# A helical minibinder against Oscillibacter Cas4

The site on the CRISPR-associated protein Cas4 from Oscillibacter posed a problem of mixed chemistry. Tryptophans, leucines and methionines lay among acidic side chains, on helices, loops and a C-terminal tail. A binder had to cover the greasy patches while finding partners for nearby carboxylates and backbone groups. All structures and binding changes described here were computed, and none was checked by experiment.

Target sequence: MPNSSVDPDPLPLSWLTQYGYCPRRCALLALERVWSENEFTAAGRAQHQRVHTARVERRGENISLFELPVFSRALGVSGLCDCVEAAQSPDGIHLPYGDGRYRLYPVEYKHGIVRDEVEYHIQLCAQAMCLEEQFGGTISAGAIFFIDAHRRDEVALTSELRKATADTAKAVALLVARQLLPQAKYSAKCRKCSMQDECAPKLKHSSAAYCQTMWNTVLEEDIL

Starting minibinder, 91 residues: GKEGERYIEKLIERNKRLIRMLKIGIRNTDSKELKKHARKQIKLHEKAVKLREKALKEGTYSEKKFKRKLIKLAKKLRKEQKKAKKALAAQ

Backbone model:
């Protein structure tokens, strides 16, 4: 009989955002993370042993949770929420961070100009799905807060967005498990992408072929 | 000058990019020999980053001593690249 494995380690929730931005960028970051994963996992265990508690602020009957660790077994992800607002409500859920019952509302902070980007919605929805799994209840909406503009845009967490979020999590897991390197689709986003040099958008190869080309390139670069 | 500083900063960014690419390569090969020579290249790039950062801070990036140190690292890098190319071809 094949040996049943334990649940795989969760993927970073932020990779859903990266996939929404560009599947190939996500794949390249996943290749880089495999090296960093060993170092990150060791450091993460030490950090979790010492500090796991979100910063809690109370404002009247309401609380705000900052840098809240979250996970979802269903999505296979873990990460941090920038901010989760918890308003007291008779039909809310219980939290270990305060007395009473609370309705949760995740808020993701962004720098820069106001943009209605699908990857922001996926990130927020994934955070909400983590919160629901961890604490119960149903979260109908959250917000993107654009710090520089002092603007807060509400996002409805529709069944369509939840499906898109789940599909994204599945696609990222497949990328990692099979070491896929999606074809580059050049667009306006690529002009600002920090991974342009590593991306090699005209290469239509597997991760193995990409690595071979990358070796050939890096072994010809001079220090001077 | 300001133009010289910008040039050195670009070279530091190139070193850091190449370190990242070498680390990705190491993770994606089973060749012990390729990993060995790639790790040596990473160390040479790290030394170049430290030299360039110090030179920016001290304003010494135009000095012959600084340039001579980088040429020495470049010679070592070329030797390790040659060995890594052989290992790459053999895998």
């Amino acid at each position: 009989m094949p040996n049943s494995s334990v649940d795989p380690d969760p993927l970073p929730l932020s990779w859903l955002t990266q996939y929404g931005y560009c599947p190939r960028r996500c794949a390249l970051l996943a290749l880089e993370r495999v090296w960093s994963e060993n170092e990150f996992t060791a450091a993460g265990r030490a950090q979790h042993q010492r500090v796991h508690t979100a910063r809690v602020e109370r404002r009247g009957e309401n609380i705000s949770l900052f840098e809240l660790p979250v996970f979802s077994r269903a999505l296979g992800v873990s990460g941090l929420c920038d901010c989760v607002e918890a308003a007291q409500s008779p039909d809310g859920i219980h939290l270990p961070y305060g007395d009473g019952r609370y309705r949760l509302y995740p808020v993701e902070y962004k720098h820069g100009i106001v943009r209605d980007e699908v990857e922001y919605h996926i990130q927020l929805c994934a955070q909400a799905m983590c919160l629901e799994e961890q604490f119960g209840g149903t979260i109908s909406a959250g917000a993107i807060f654009f710090i520089d503009a002092h603007r807060r845009d509400e996002v409805a967490l529709t069944s369509e967005l939840r499906k898109a979020t789940a599909d994204t999590a599945k696609a990222v897991a497949l990328l990692v498990a099979r070491q896929l390197l999606p074809q580059a689709k050049y667009s306006a986003k690529c002009r600002k992408c920090s991974m342009q040099d590593e991306c090699a958008p005209k290469l239509k190869h597997s991760s193995a072929a990409y690595c071979q080309t990358m070796w050939n390139t890096v072994l010809e670069e001079d220090i001077l | 000058g300001k133009e010289g500083e910008r040039y050195i900063e670009k070279l530091i960014e190139r070193n850091k990019r190449l370190i990242r690419m070498l680390k990705i390569g190491i993770r994606n090969t089973d060749s012990k020999e390729l990993k060995k020579h790639a790790r040596k290249q990473i160390k040479l790039h790290e030394k170049a980053v430290k030299l360039r950062e110090k030179a920016l801070k001290e304003g010494t990036y135009s000095e012959k001593k600084f340039k001579r140190k980088l040429i020495k690292l470049a010679k070592k890098l070329r030797k390790e690249q040659k060995k890594a190319k052989k290992a790459l071809a053999a895998q």

Each mutant was compared with its parent, the best design up to that point.

## The target's tail and tryptophans

Lysine in place of Gln81, on the binder's third helix, was predicted to bind worse. The glutamine had rested against target Leu219 and hydrogen-bonded to the backbone of Leu219 and Glu221. The mutant could not be placed reliably on the target, so the lysine's own contacts were unknown.

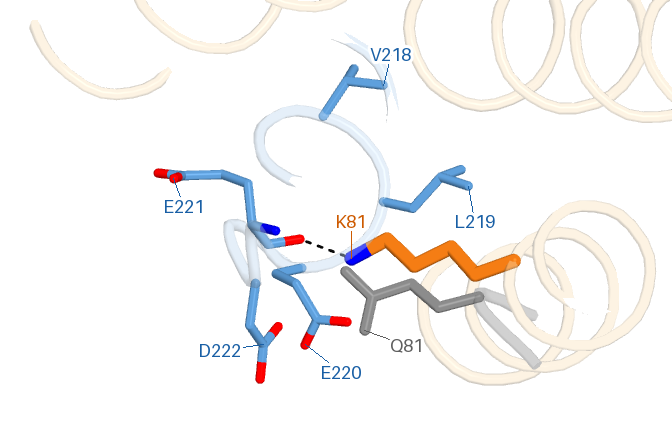
Lysine in place of Gln81 near target Leu219 and Glu221, with the old side chain gray, the new one orange and target residues blue. Each close-up shows one of several predicted models, with close polar atoms joined by dashes; the description keeps to bonds found in a majority of the models.

Histidine in place of Arg27, glutamate in place of Arg52 and phenylalanine in place of Leu88 were together computed to be unfavorable. Arg27, on the first helix, had hydrogen-bonded to the backbone of target Glu32 and Trp35, and Arg52, on the second, to that of Ile223. Leu88, on the third, had touched target Trp215. The mutant's pose was uncertain, but histidine is shorter than arginine and glutamate cannot donate to a carbonyl, so lost backbone bonds were a plausible cause.

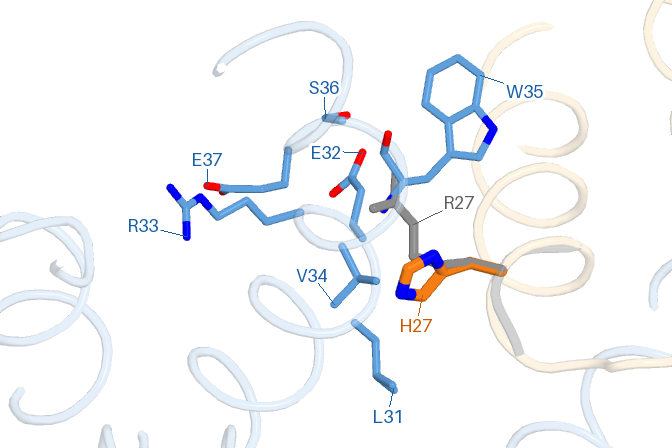
Histidine in place of Arg27 near target Glu32 and Trp35, with the mutant laid onto the parent's pose.

Predicted affinity also fell with lysine in place of Gln81 and isoleucine in place of Leu88. These positions had met target Leu219 and Trp215, and again no trustworthy pose emerged. Because the lysine had been unfavorable alone, the isoleucine's effect remained unclear.

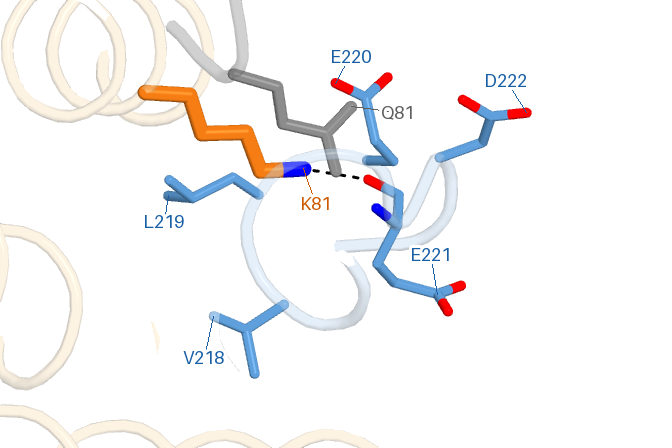
Lysine in place of Gln81 beside target residues Val218 to Asp222.

Glutamate in place of Asn15, on the first helix, was predicted to be neutral. It leaned on target Ile223, which the asparagine had only grazed. Binder Arg14 gained a salt bridge to target Glu221 while Arg17 lost one to Asp197, changes that may have cancelled.

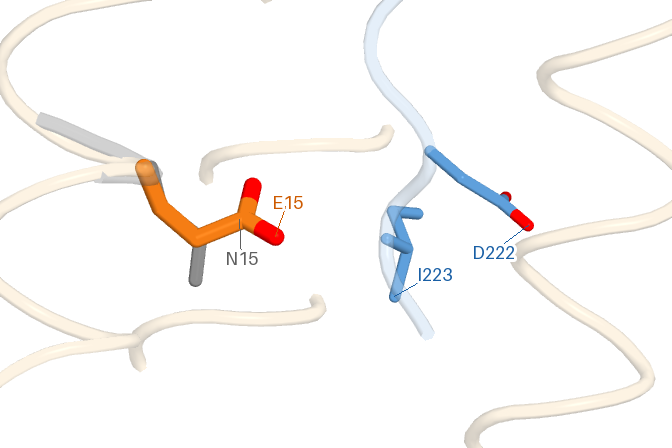
Glutamate in place of Asn15 near target Asp222 and Ile223, with the old binder laid onto the new pose.

Arginine in place of Lys23 left predicted affinity about level. The lysine had lacked a consistent partner, whereas the arginine lay against target Trp35. Binder Arg27 picked up target Leu31, but Ile24 lost Glu32. The starting design remained the parent.

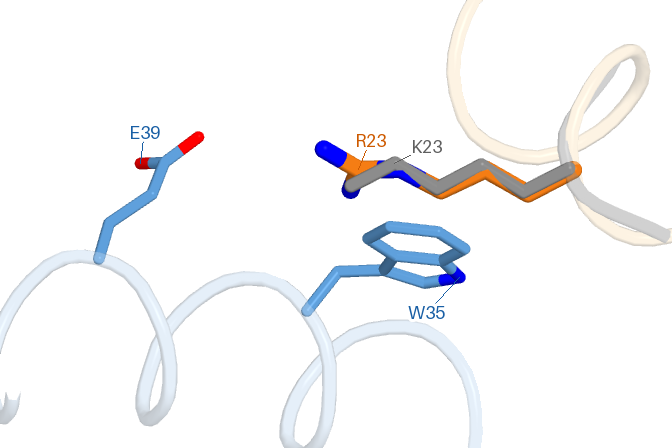
Arginine in place of Lys23 near target Trp35 and Glu39, with the old binder laid onto the new pose.

A mutant with leucine in place of Lys23, asparagine in place of Leu77 and lysine in place of Gln81 was predicted to bind better and became the parent. Leu23 covered target Leu31 and Trp35, a sensible match of nonpolar surfaces. Position 77 shifted from target Asp222 and Ile223 to Leu224. Lys81 kept the Leu219 contact and the Glu221 backbone bond, but not the bond to Leu219. Binder Arg27 now bonded to the backbone of target Gln179, and Arg14 paired with Glu221. Given the lysine's earlier showing, the gain probably depended on one or both of its companions.

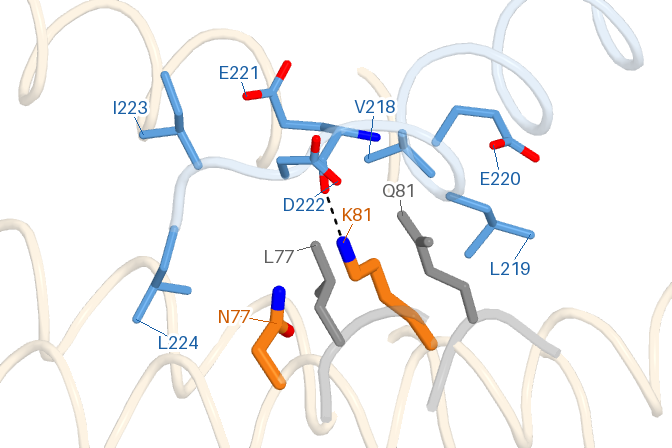
Lysine in place of Gln81 and asparagine in place of Leu77, along target residues Val218 to Leu224.

## The first helix and the target's Trp215 helix

Valine in place of Ile26 was predicted to be deleterious. Both side chains only brushed target Trp215, so the contacts did not explain the loss.

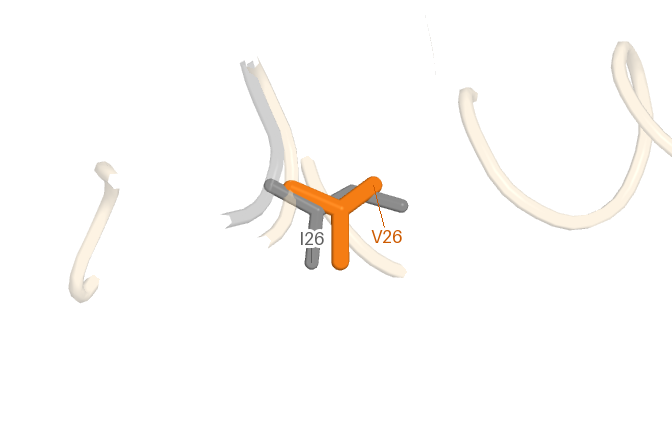
Valine in place of Ile26, with no target residue close enough to be drawn.

Predicted affinity dropped with glutamate in place of Leu18 and leucine in place of Met21. Leu18 had lain against target Val218 and Glu221. The glutamate touched Ile223 instead and brought its negative charge close to Glu221, a likely source of repulsion. Leu21 kept target Glu198, Met214 and Val218 but missed Asp197 and Thr217, which the longer methionine had reached. Either replacement could have been responsible.

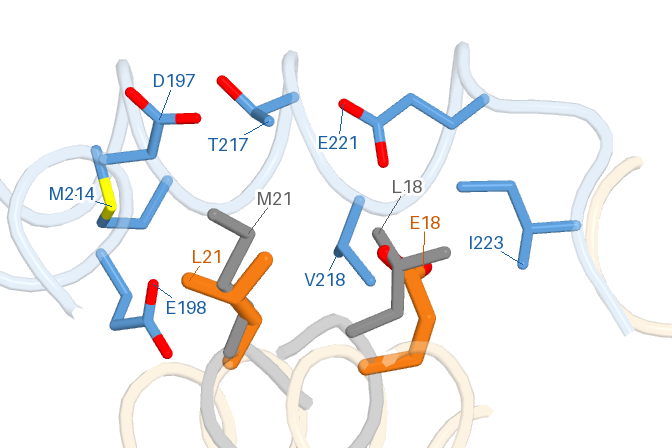
Leucine in place of Met21 and glutamate in place of Leu18, near target Glu198, Met214, Val218 and Glu221.

Tyrosine in place of Asn15, leucine in place of Gly25 and tyrosine in place of Leu88 were together predicted to bind far worse. Tyr15 traded a backbone bond with target Leu224 for one with Asp222, and Tyr88 stayed on target Trp215. Leu25 pressed against target Met214, Trp215 and Val218, where glycine had made almost no contact. Meanwhile binder Met21 lost target Asp197 and Thr217, and Ile24 lost Met214, suggesting that the added bulk had nudged the first helix out of place.

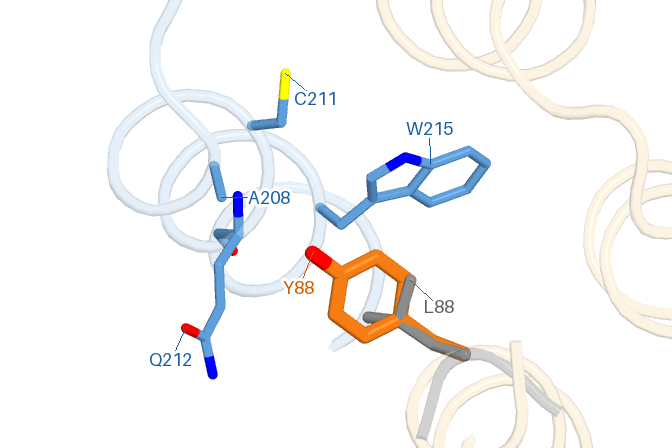
Tyrosine in place of Leu88 near target Cys211 and Trp215, with the old binder laid onto the new pose.

## The surface around target Glu32 and Trp35

Isoleucine in place of Glu46, on the second helix, was computed to be favorable and was carried forward. The glutamate had hydrogen-bonded to target Trp35, whereas the isoleucine settled against Ser36 and Glu39. Binder Lys43 also reached target Glu39, and Ile19 reached Glu32. Removing a negative charge from this acidic neighborhood may have been worth more than the hydrogen bond.

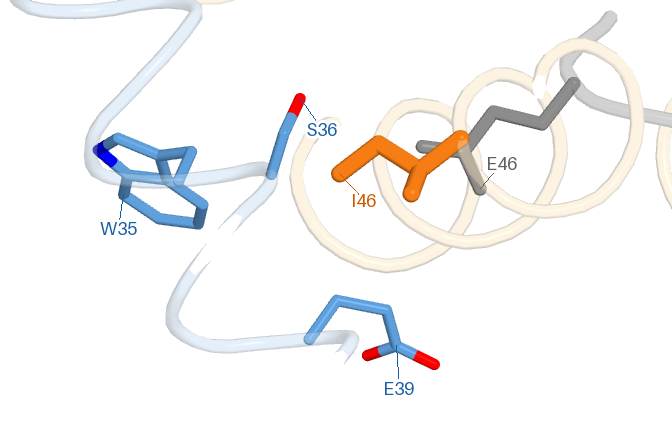
Isoleucine in place of Glu46 beside target Trp35, Ser36 and Glu39.

Predicted affinity fell sharply with lysines in place of both Arg17 and Arg20. Charge was conserved, and salt bridges were even added, from Lys17 to target Asp197 and from Lys20 to Glu32. However, Arg20 had lain against target Leu28 and Met195 while pairing with Glu198, and Lys20 lost those nonpolar contacts. Arginine's broad, flat end may have mattered as much as its charge, although the two replacements were not separated.

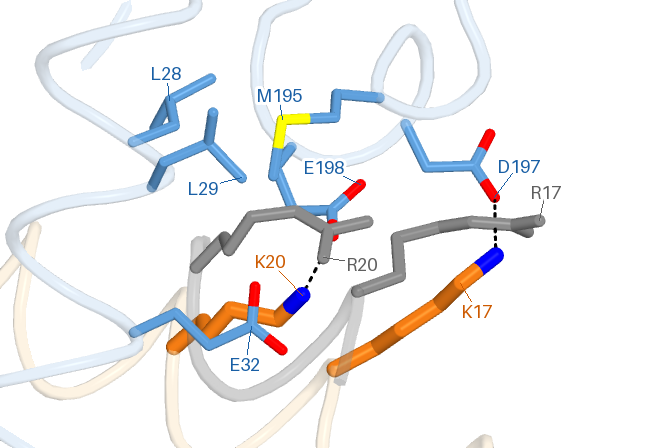
Lysines in place of Arg20 and Arg17, near target Leu28, Glu32, Met195, Asp197 and Glu198.

Tryptophan in place of Arg20, with valine in place of Lys50, was predicted to be strongly deleterious. No dependable pose was obtained. Tryptophan could not have kept the salt bridge to target Glu198, and valine may have been too short to reach target Phe40 as Lys50 had.

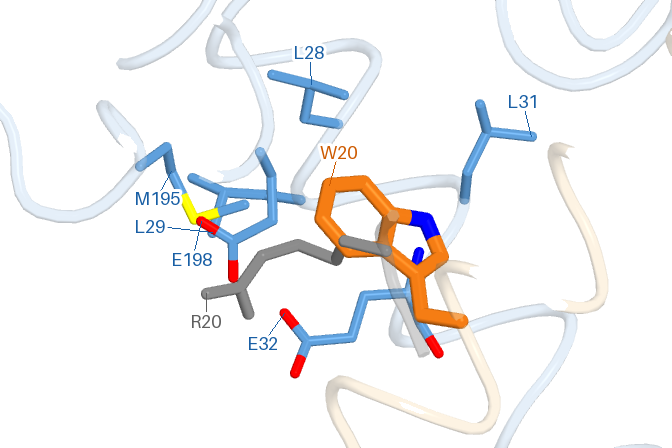
Tryptophan in place of Arg20 among target Leu28, Glu32, Met195 and Glu198.

Leucine in place of Gly25, lysine in place of Arg27 and glutamate in place of Ile46 were jointly computed to be unfavorable. Leu25 met target Cys211, Met214 and Trp215, while binder Ala38 lost Trp215. Lys27 kept the backbone bond to target Gln179 but gave up Leu31 and Leu181. Glu46 regained its bond to target Trp35, and binder Lys43 lost Glu39. Undoing the favorable isoleucine probably contributed to the decline.

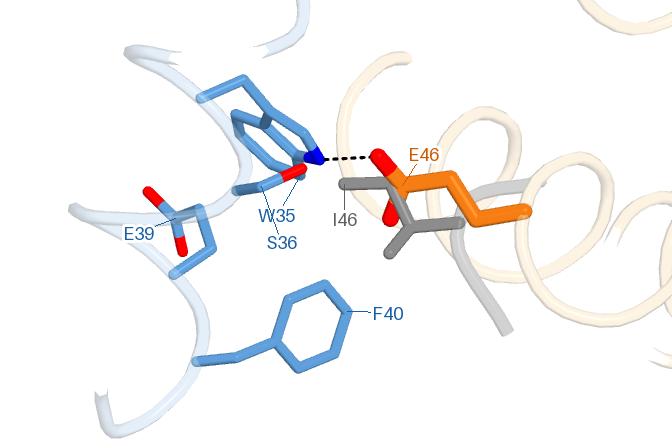
Glutamate in place of Ile46 near target Trp35, Ser36, Glu39 and Phe40.

## The end of the first helix

With aspartate in place of Asn28 and tyrosine in place of Leu44, the binder was predicted to bind far better, and this mutant became the parent. Position 28 moved from target Cys211 to Ser207, while position 44, on the second helix, still only skimmed Leu224. Binder Lys16 gained a salt bridge to target Glu32 and Leu18 reached Ile223, though Met21 lost Val218. These modest shifts did not account for so large a gain, and neither replacement was tried alone.

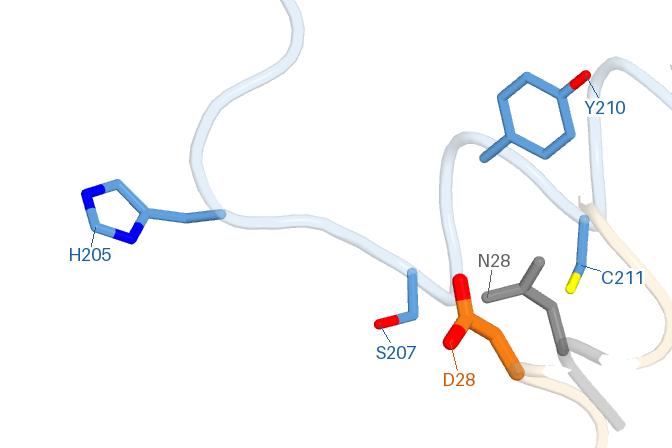
Aspartate in place of Asn28 near target His205, Ser207, Tyr210 and Cys211.

Lysine in place of Arg17, phenylalanine in place of Leu23 and tyrosine in place of Arg27 lowered predicted affinity. Lys17 stayed against target Glu198. Phe23 kept target Leu31 but left Trp35 for Gln179 and Leu181, and binder Arg39 also lost Trp35. Tyr27 still touched target Leu181 but lacked the backbone bond to Gln179. Losing that bond and some of the cover over Trp35 may have outweighed the new aromatic contacts.

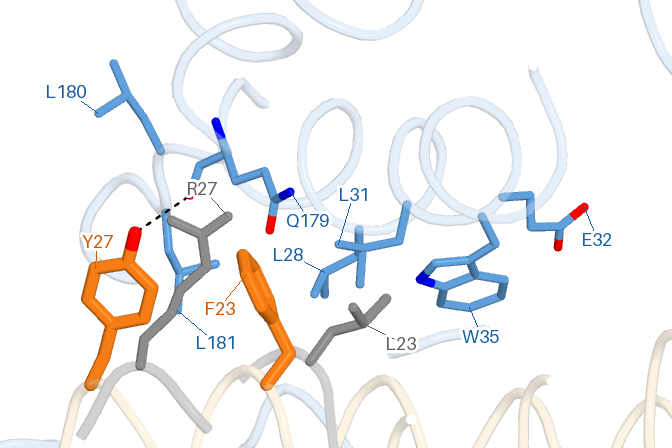
Phenylalanine in place of Leu23 and tyrosine in place of Arg27, near target Leu31, Trp35, Gln179 and Leu181.

## What the site asked of a binder

The best design carried Leu23, Asp28, Tyr44, Ile46, Asn77 and Lys81. It was predicted to bind far better than the start, with a confidently modelled interface.

Final sequence: GKEGERYIEKLIERNKRLIRMLLIGIRDTDSKELKKHARKQIKYHIKAVKLREKALKEGTYSEKKFKRKLIKLAKKNRKEKKKAKKALAAQ

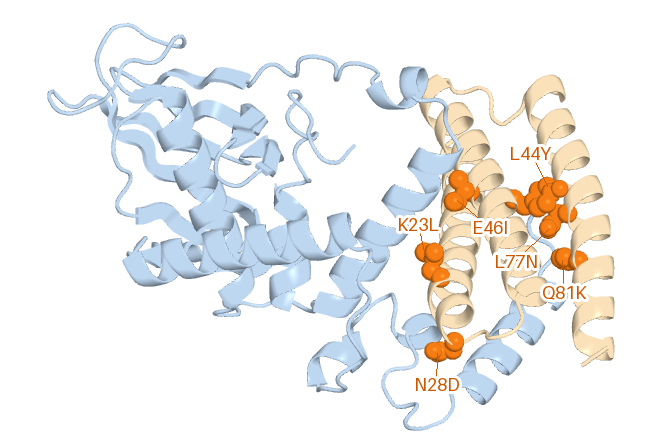
The final complex, with the target pale blue, the binder pale orange and side chains that differ from the start as orange spheres.

The predictions favored a first helix combining nonpolar and basic side chains. Binder Leu18, Met21 and Leu22 covered the target's stretch from Thr213 to Val218, while Arg14, Lys16 and Arg20 paired with target Glu221, Glu32 and Glu198. Arginine appeared preferable at 20 and 27, where it supplied both polar bonds and contact with nonpolar residues. Around target Trp35, aliphatic side chains were favored at binder positions 23 and 46, with only Ile46 tested alone.

Toward the target's tail, binder Leu88 met Trp215, Asn77 met Leu224, and Arg52 and Lys81 donated hydrogen bonds to the backbone, although that lysine had been unfavorable by itself. Asp28 and Tyr44 were favored as a pair, for unclear reasons.

The predictions argued against shortening binder Ile26 to valine. On weaker evidence from combined replacements, they also disfavored acidic side chains at 18 and 52, leucine at 25, aromatic or branched substitutes for Leu88, and exchanging the arginines at 17, 20 and 27, even for lysine.